The target is an RNA-binding protein from the Terrabacteria group, possibly a single domain of it.

Target sequence (residues named without a prefix): MSIDGDVIRLGQFLKLADVVEAGSEVKAVLASGSVSVNGEVETRRGRQLRPGDEVTLPGEQLRVG

Starting antibody Fv (H: for heavy, L: for light, each chain numbered sequentially): VH: QVQLVQSGAEVKKPGASVKVSCKASGYTSTERSIHWVRQAPGQGLEWMGRIIPRNGDTKYAPRLQDRVTMTRDTSTSTVYMELSSLRSEDTAVYYCARWAHGPRNKSDYWGQGTTVTVSS VL: DVVMTQSPLSLPVTLGQPASISCKSSQSLLDSDGFIDLNWFQQRPGQSPRRLIYEASNRFSGVPDRFSGSGSGTDFTLKISRVEAEDVGVYYCMQDLELPLTFGQGTRLEIK

Folding the sequences together gives this model.
């Protein structure tokens, strides 16, 4: 049994979760400092997420499945 | 398998309104966004806007925002696009679509298209 | 709005030969994290559109490897290494950097 490389990047994840629709919106949300991954502020669209990671933003807490 | 099934063709006069439905069937989630794209005869694609069926939130293309309204009925897994004050240049095939984002959601789904003809 | 300009608008190709389609955006679609907000769609005759490429170069599941996307900044290319009869249709680039989402005017690929 292998842990597959089922990696999604934070910018893709935010679109998948219907938080934003366009790249400029992703960048603005991230630049505001309002998004955390596993408790730490993340500003990069390219941050790799793995199953079990927790993405937090104002009013929402999302788990990568 | 997810499918998006749209309502049938419409013929309208200028000044009227049209309401096109898009129903998710098979395995479905009413929570993910649905985009609307239209295509005039012999022309390219134009994004009209999108609705998030979970909460009804919408974003519209600025050129259409005064005439387009998108709504949903979560009990039937259906979204609607209504375009008012129709003009001949609104003659087009109207598509609904659910788009993938990144490797996890690996397939886009498109409705079959709805032809709307506006003629005097 | 971000304007997407395709060339050529009409592309007759001999079966088995390569094809190349250009797409140019009115502003850079590349960000500092290496994301490129550019997609390619195919529309076969009488069908709904189908996405082939996301983020400039990533193929969607089920898209043959003869399709490849490349480019950065404002200049993008879709290539078909060996055109098959089923590839007839219209190809569109689309940017998802800014709302409204915008498409190129399309490139009609035909077998000559």
């Amino acid at each position: 049994m292998s842990i597959d490389g089922d990696v999604i990047r934070l910018g893709q994840f935010l679109k998948l979760a219907d938080v934003v629709e366009a790249g400029s919106e992703v960048k603005a949300v991230l630049a505001s400092g309002s998004v955390s991954v596993n408790g730490e502020v993340e500003t990069r669209r390219g941050r790799q997420l793995r199953p079990g990671d927790e993405v937090t933003l104002p009013g929402e807490q999302l788990r990568v499945g | 398998q997810v499918q998006l099934v749209q309502s049938g063709a419409e013929v309208k006069k200028p000044g009227a309104s049209v309401k096109v439905s898009c129903k998710a069937s098979g395995y479905t989630s009413t929570e993910r966004s649905i985009h609307w794209v239209r295509q005039a005869p012999g022309q390219g694609l134009e994004w009209m806007g999108r609705i998030i069926p979970r909460n009804g939130d919408t974003k519209y293309a600025p050129r259409l925002q005064d005439r387009v309204t998108m709504t949903r009925d979560t009990s039937t897994s259906t979204v609607y696009m209504e375009l008012s004050s129709l003009r001949s240049e609104d003659t087009a095939v109207y598509y609904c679509a659910r788009w993938a984002h990144g490797p996890r959601n690996k397939s886009d789904y498109w409705g079959q298209g709805t032809t709307v003809t506006v003629s005097s | 709005d971000v304007v997407m300009t395709q060339s050529p608008l009409s592309l007759p190709v001999t079966l088995g030969q390569p094809a190349s389609i250009s797409c140019k955006s009115s502003q850079s679609l590349l960000d500092s994290d290496g994301f490129i907000d550019l997609n390619w769609f195919q529309q076969r005759p009488g069908q709904s559109p189908r996405r082939l490429i996301y983020e400039a170069s990533n193929r969607f599941s089920g898209v043959p490897d003869r399709f490849s996307g490349s480019g950065s900044g404002t200049d993008f290319t879709l290539k078909i290494s060996r055109v098959e009869a089923e590839d007839v249709g219209v190809y569109y680039c689309m940017q998802d950097l800014e709302l409204p989402l915008t498409f190129g005017q399309g490139t009609r690929l035909e077998i000559k």

All structures and binding outcomes here are computed, not measured.

Round 1 pairs H:R104L with L:F35I. In CDR-H3, H:Arg104 forms a salt bridge with the target's Asp6 and a hydrogen bond to the Gly65 backbone. In CDR-L1, L:Phe35 rests against Arg9, Gln12, Arg45 and Gly46. Is the pair harmful or helpful to the complex?

Result: Neither. The predicted effect is roughly neutral, so the starting design remains the baseline. H:Leu104 trades the polar links for hydrophobic contact with Ile8 and Leu16, L:Ile35 has no steady partner, and H:His35 gains a hydrogen bond to Glu21. Gains and losses may be cancelling out.

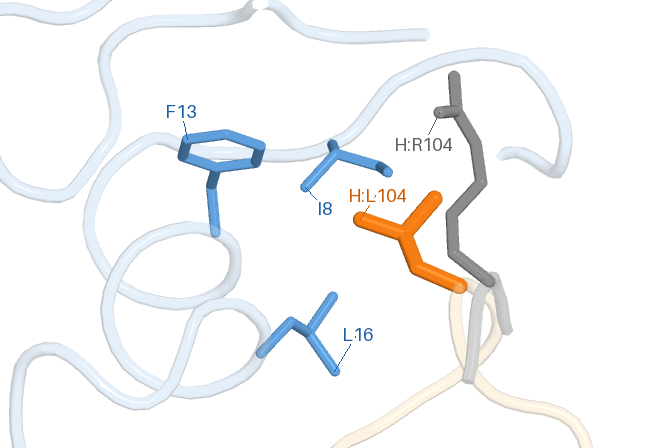
H:R104L near target Ile8, Phe13 and Leu16, with the old binder laid onto the new pose (old side chain gray, new orange, target residues blue). The close-ups each come from a single predicted structure, whose polar contacts are dashed; the text counts only contacts that most of the models share.

Round 2 tries H:R50N in CDR-H2, where the arginine lies against Glu21 and forms a salt bridge with it. How should this variant rank against the baseline?

Result: Level in predicted binding, and it is not kept. H:Asn50 still touches Glu21 and hydrogen-bonds to it, as H:Ser33 and H:His35 now do, though H:Ser33 loses a bond to Asp18. The new hydrogen bonds may make up for the missing charge pair.

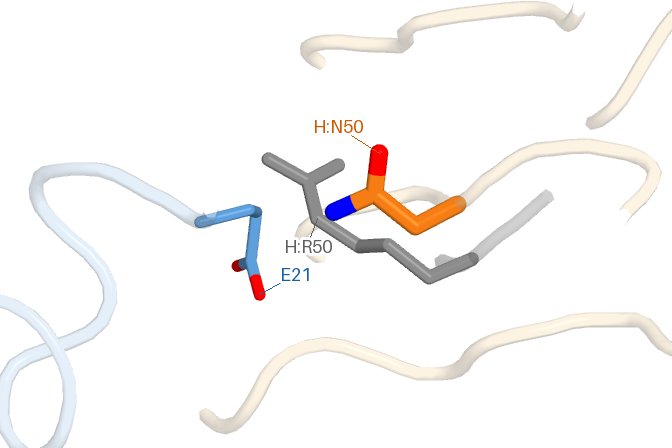
H:R50N beside target Glu21.

Round 3 makes L:L101F in CDR-L3, replacing a leucine with no steady target contact. Does it improve recognition of the target?

Result: Yes, predicted recognition improves greatly, and this becomes the baseline. L:Phe101 settles against Glu21 and Ala22, while L:Glu55 loses its salt bridge to Arg9. The larger ring probably fills space that leucine left open.

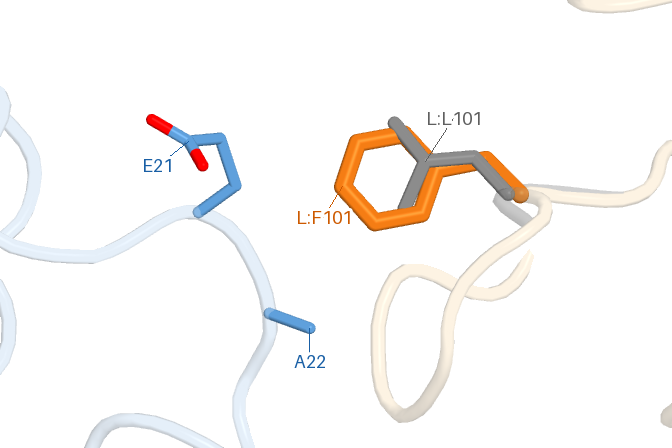
L:L101F with target Glu21 and Ala22.

Round 4 tests H:S33N in CDR-H1. The serine hydrogen-bonds to Asp18 through both backbone and side chain. Does the edit improve binding?

Result: No, predicted binding is worse, so serine stays. H:Asn33 touches Asp18 and Glu21 but hydrogen-bonds only to Glu21, which also gains bonds from H:His35 and H:His101. H:Arg50 loses its Glu21 salt bridge, and H:Ile52 leaves Asp18. The longer side chain seems to rearrange this polar network at a net cost.

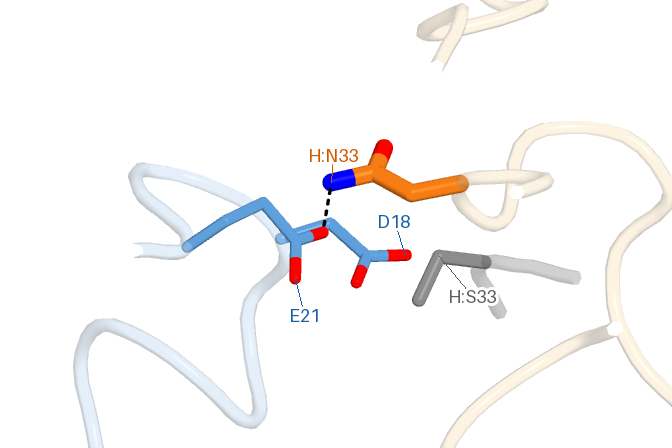
H:S33N with target Asp18 and Glu21.

Round 5 introduces H:P103L in CDR-H3, where the proline sits against Asp6 and Ile8. Does this variant outperform the baseline?

Result: No, it is predicted to underperform by a wide margin and is dropped. H:Leu103 touches Ile8 and Leu16, but neighbouring H:Arg104 loses its Ile8 contact and its hydrogen bonds to the Asp6 and Gly65 backbones. Proline's rigid ring probably holds the loop in a shape that positions its neighbour.

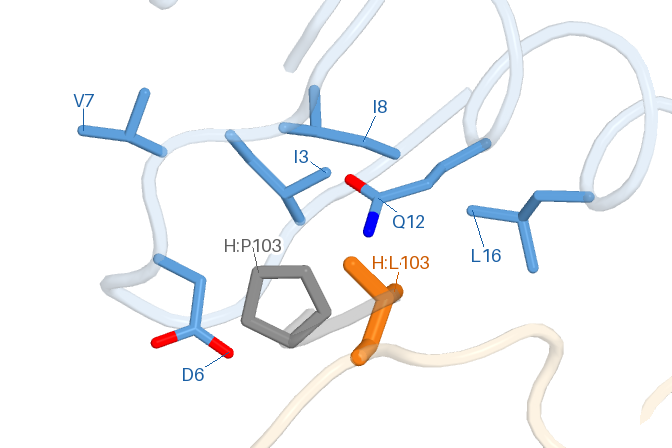
H:P103L among target residues including Asp6, Ile8 and Leu16.

Round 6 is H:R50E/L:F101P. H:Arg50 forms a salt bridge with Glu21, and L:Phe101 contacts Glu21 and Ala22. How does the variant stack up against the baseline?

Result: Far behind in predicted binding, and neither edit is kept. No reliable pose emerges, so its contacts cannot be read. Placing a negative charge beside Glu21 and removing the aromatic ring could both hurt, but their effects cannot be separated.

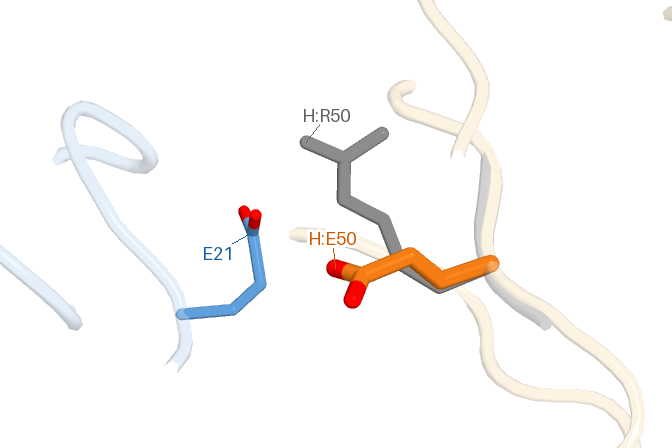
H:R50E near target Glu21, with the variant laid onto the earlier design's pose.

Round 7 tries L:F35I alone, replacing the ring that touches Arg9, Gln12, Arg45 and Gly46. Is it harmful or helpful to the complex?

Result: Helpful in the prediction, and it joins the baseline. L:Ile35 touches only Arg45. Elsewhere, H:Pro103 gains contact with Val7 and L:Asp33 with Arg44, while H:Arg104 leaves Ile8. A smaller side chain may let the loops settle better. Round 1 included the same edit without a gain, but alongside H:R104L and before L:Phe101 was present.

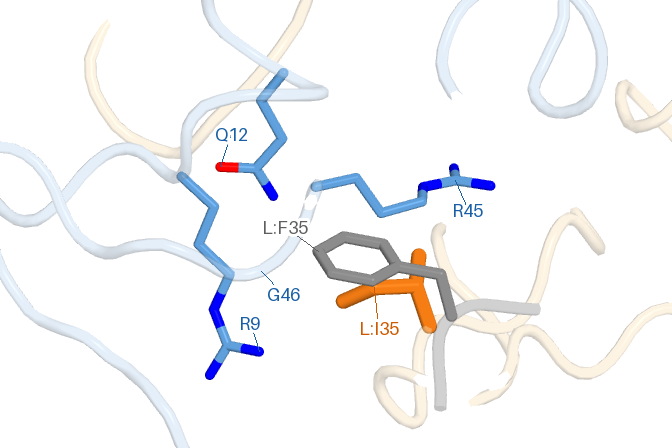
L:F35I with target Arg9, Gln12, Arg45 and Gly46.

Round 8 makes H:E31L in CDR-H1, where the glutamate only grazes Asp18. Where should this variant rank against the baseline?

Result: Below it in predicted binding, so glutamate stays. H:Leu31 finds no lasting partner. Hydrogen bonds to Glu21 appear elsewhere, but H:Arg32 loses contact with Leu16 and H:Pro103 with Val7. The edited residue's own contacts do not explain the drop.

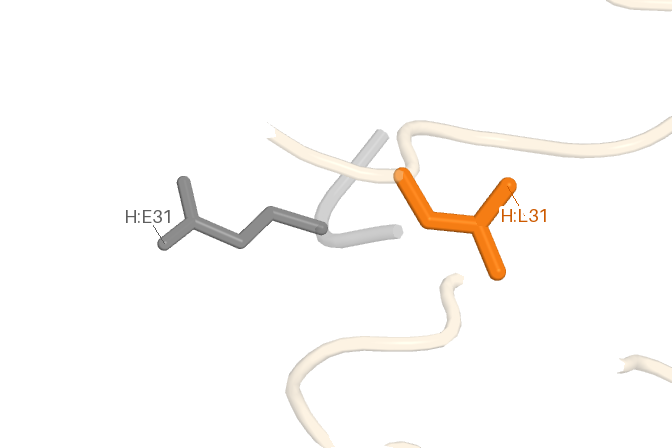
H:E31L, with the old binder laid onto the new pose and no target residue close enough to draw.

Round 9 tests L:L97V in CDR-L3. The leucine's backbone hydrogen-bonds to Gly23 and Ser24, and the residue also leans on Ser24. Does valine improve recognition?

Result: No, predicted recognition is about the same, and the baseline stands. L:Val97 keeps the bonds to Ser24 but loses the packing and the Gly23 bond. This position seems to work mainly through its backbone, which valine also supplies.

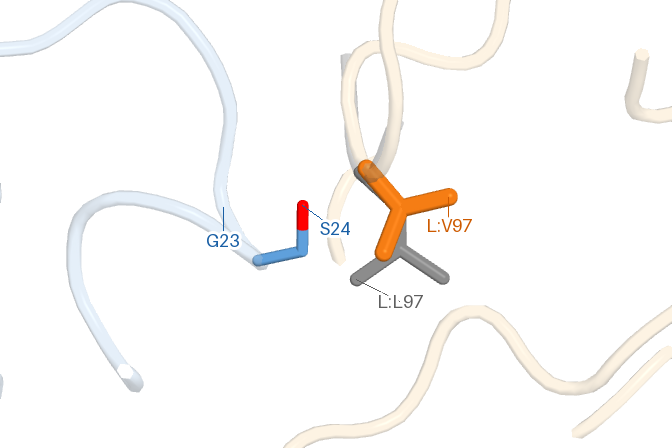
L:L97V beside target Gly23 and Ser24.

Round 10 introduces H:G102N in CDR-H3, where the glycine just brushes Ile8 and Gln12. Does it improve binding?

Result: No, predicted binding is far worse, and the edit is dropped. H:Asn102 contacts Ile8 and H:Arg104 gains a salt bridge to Asp6, but H:Ser33 switches its hydrogen bonding from Asp18 to Glu21 and H:Pro103 leaves Val7. The loop may need glycine's small size or its unusual backbone freedom.

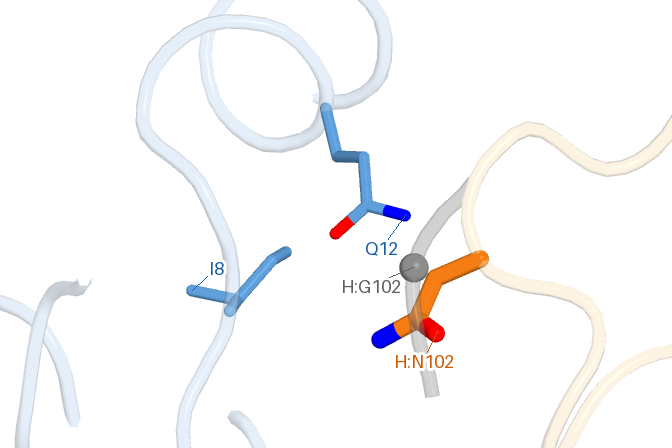
H:G102N with target Ile8 and Gln12.

Round 11 is H:N105I/L:D33E. In CDR-H3, H:Asn105 touches Leu16. In CDR-L1, L:Asp33 lies against Arg44 and Arg45 and hydrogen-bonds to the Arg45 and Gly46 backbones. Is it fair to say this variant outperforms the baseline?

Result: Yes, it is predicted to bind better, and both edits carry forward. The new residues keep the same partners, so the contacts offer little explanation. Isoleucine may suit the hydrophobic Leu16 better, and glutamate may reach its partners more comfortably, but neither can be credited alone.

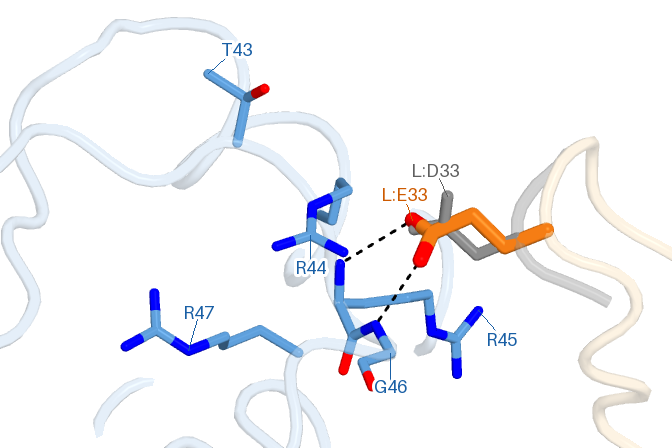
L:D33E beside the target loop from Thr43 to Arg47.

Round 12 tries L:D31W/L:I35F in CDR-L1. L:Asp31 touches Lys27 and forms a salt bridge with Arg45, which L:Ile35 also contacts. How does this pair stack up against the baseline?

Result: Behind it in predicted binding, so neither edit stays. L:Trp31 rests on Ser24 and Lys27 without the salt bridge, and L:Phe35 touches Arg9, Arg45 and Gly46. H:Lys59 loses its salt bridge to Glu21, and L:Glu55 its hydrogen bond to Gln12. The lost charge, the restored ring or both could be responsible.

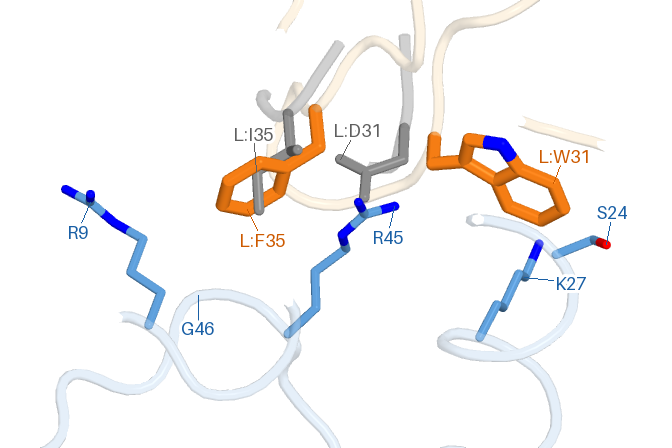
L:D31W/L:I35F with target Arg9, Ser24, Lys27, Arg45 and Gly46.

Round 13 makes H:G102H, at the glycine lying lightly against Ile8 and Gln12. Is histidine harmful or helpful here?

Result: Very harmful to predicted binding, so glycine stays. H:His102 contacts Ile8, and H:Pro103 again loses Val7. Two different side chains now share this effect, which supports the idea that the loop's fit depends on glycine.

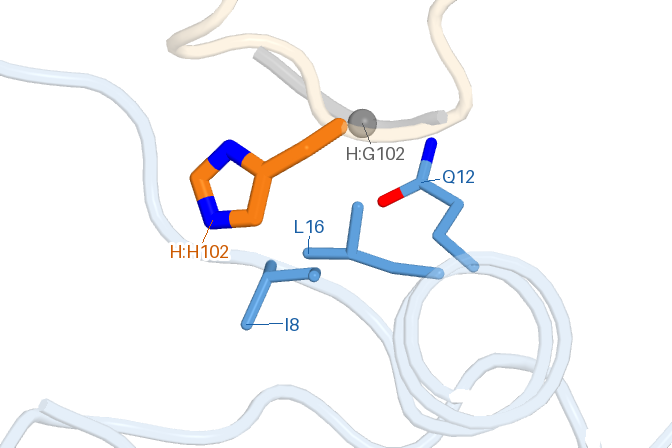
H:G102H with target Ile8, Gln12 and Leu16.

Round 14 tests L:E33D/L:I35F. L:Glu33 contacts Arg44 and Arg45 and hydrogen-bonds to the Arg45 and Gly46 backbones, while L:Ile35 touches Arg45. How should the variant rank?

Result: Below the baseline in predicted binding, and it is set aside. L:Asp33 loses the Gly46 bond and the packing against Arg45. L:Phe35 spreads across Arg9, Gln12, Arg45 and Gly46, and H:Lys59 again loses its Glu21 salt bridge. This fits the preference for isoleucine in round 7, but does not isolate the effect of L:E33D.

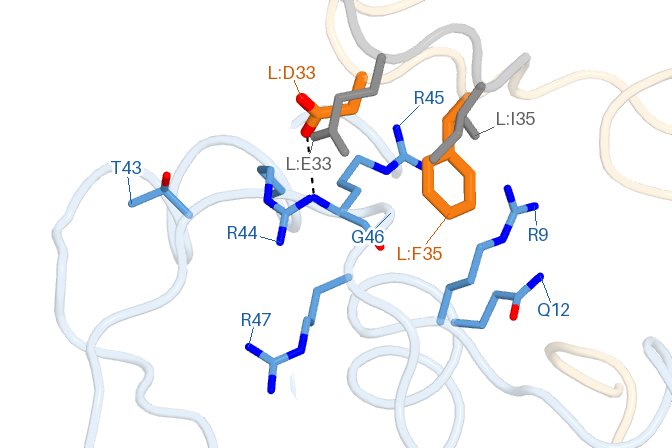
L:E33D/L:I35F with target Arg9, Gln12 and the loop from Thr43 to Arg47.

Round 15 introduces H:H101Y in CDR-H3, where the histidine lies against Lys15 and Leu16. Does tyrosine improve recognition?

Result: No, predicted recognition is essentially unchanged, and histidine stays. H:Tyr101 touches the same residues, suggesting that either flat ring can cover this patch of helix.

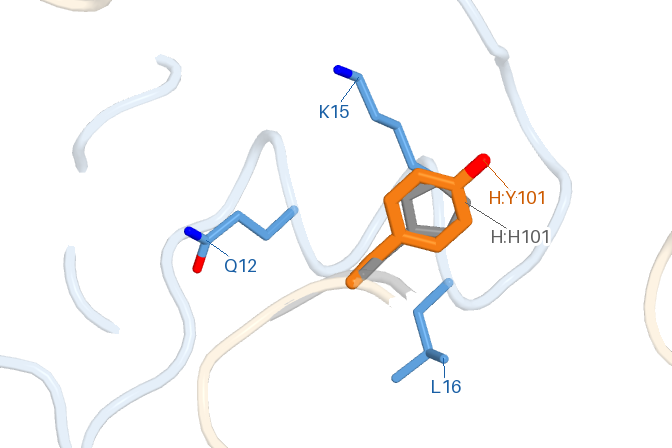
H:H101Y with target Gln12, Lys15 and Leu16.

Round 16 tries L:D37Q in CDR-L1, where the aspartate forms a salt bridge with Arg45. Does it improve binding?

Result: No, predicted binding is far worse, and the edit is dropped. The modelled pose is too uncertain to interpret. Glutamine is longer and uncharged, so losing a well-placed charge pair with Arg45 is a plausible cause.

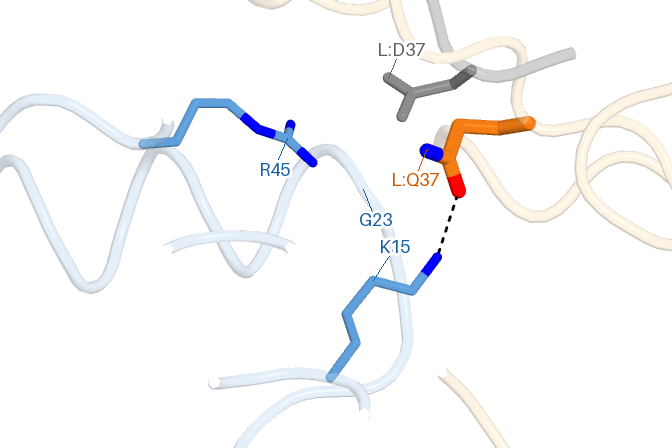
L:D37Q with target Lys15, Gly23 and Arg45.

The best design overall is the baseline from round 11, carrying H:N105I/L:D33E/L:F35I/L:L101F. It is predicted to bind far better than the starting design, and its interface is modelled with confidence.

Final sequence: VH: QVQLVQSGAEVKKPGASVKVSCKASGYTSTERSIHWVRQAPGQGLEWMGRIIPRNGDTKYAPRLQDRVTMTRDTSTSTVYMELSSLRSEDTAVYYCARWAHGPRIKSDYWGQGTTVTVSS VL: DVVMTQSPLSLPVTLGQPASISCKSSQSLLDSEGIIDLNWFQQRPGQSPRRLIYEASNRFSGVPDRFSGSGSGTDFTLKISRVEAEDVGVYYCMQDLELPFTFGQGTRLEIK

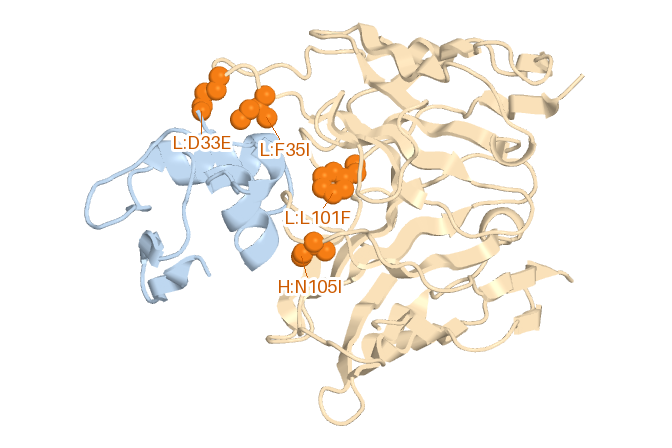
The whole final complex, with the target pale blue, the binder pale orange and side chains that differ from the start as orange spheres.

So what does this target want from a binder? Around its Arg44 to Gly46 loop, the predictions favor acidic side chains: L:Asp31 and L:Asp37 pair with Arg45, while L:Glu33 hydrogen-bonds to the loop's backbone. Beside them, L:Ile35 does better than phenylalanine despite touching less of the target.

From Asp18 to Glu25, they favor an aromatic ring at L:101, against Glu21 and Ala22, accompanied by polar partners. The small H:Ser33 holds Asp18, H:Arg50 and H:Lys59 meet Glu21, and the backbones of L:Asp96 and L:Leu97 bond to Gly23 and Ser24. Asparagine is tolerated at H:50, as is valine at L:97.

Over the hydrophobic Val7, Ile8 and Leu16, they favor a CDR-H3 shaped by H:Gly102 and H:Pro103, with histidine or tyrosine at H:101. H:Ile105 fits here too, although its predicted benefit appears only in a joint test with L:D33E.

The predictions argue against replacing that glycine or proline, swapping L:Asp37 for glutamine, enlarging H:Ser33 to asparagine, putting leucine at H:31, or combining an acid at H:50 with proline at L:101.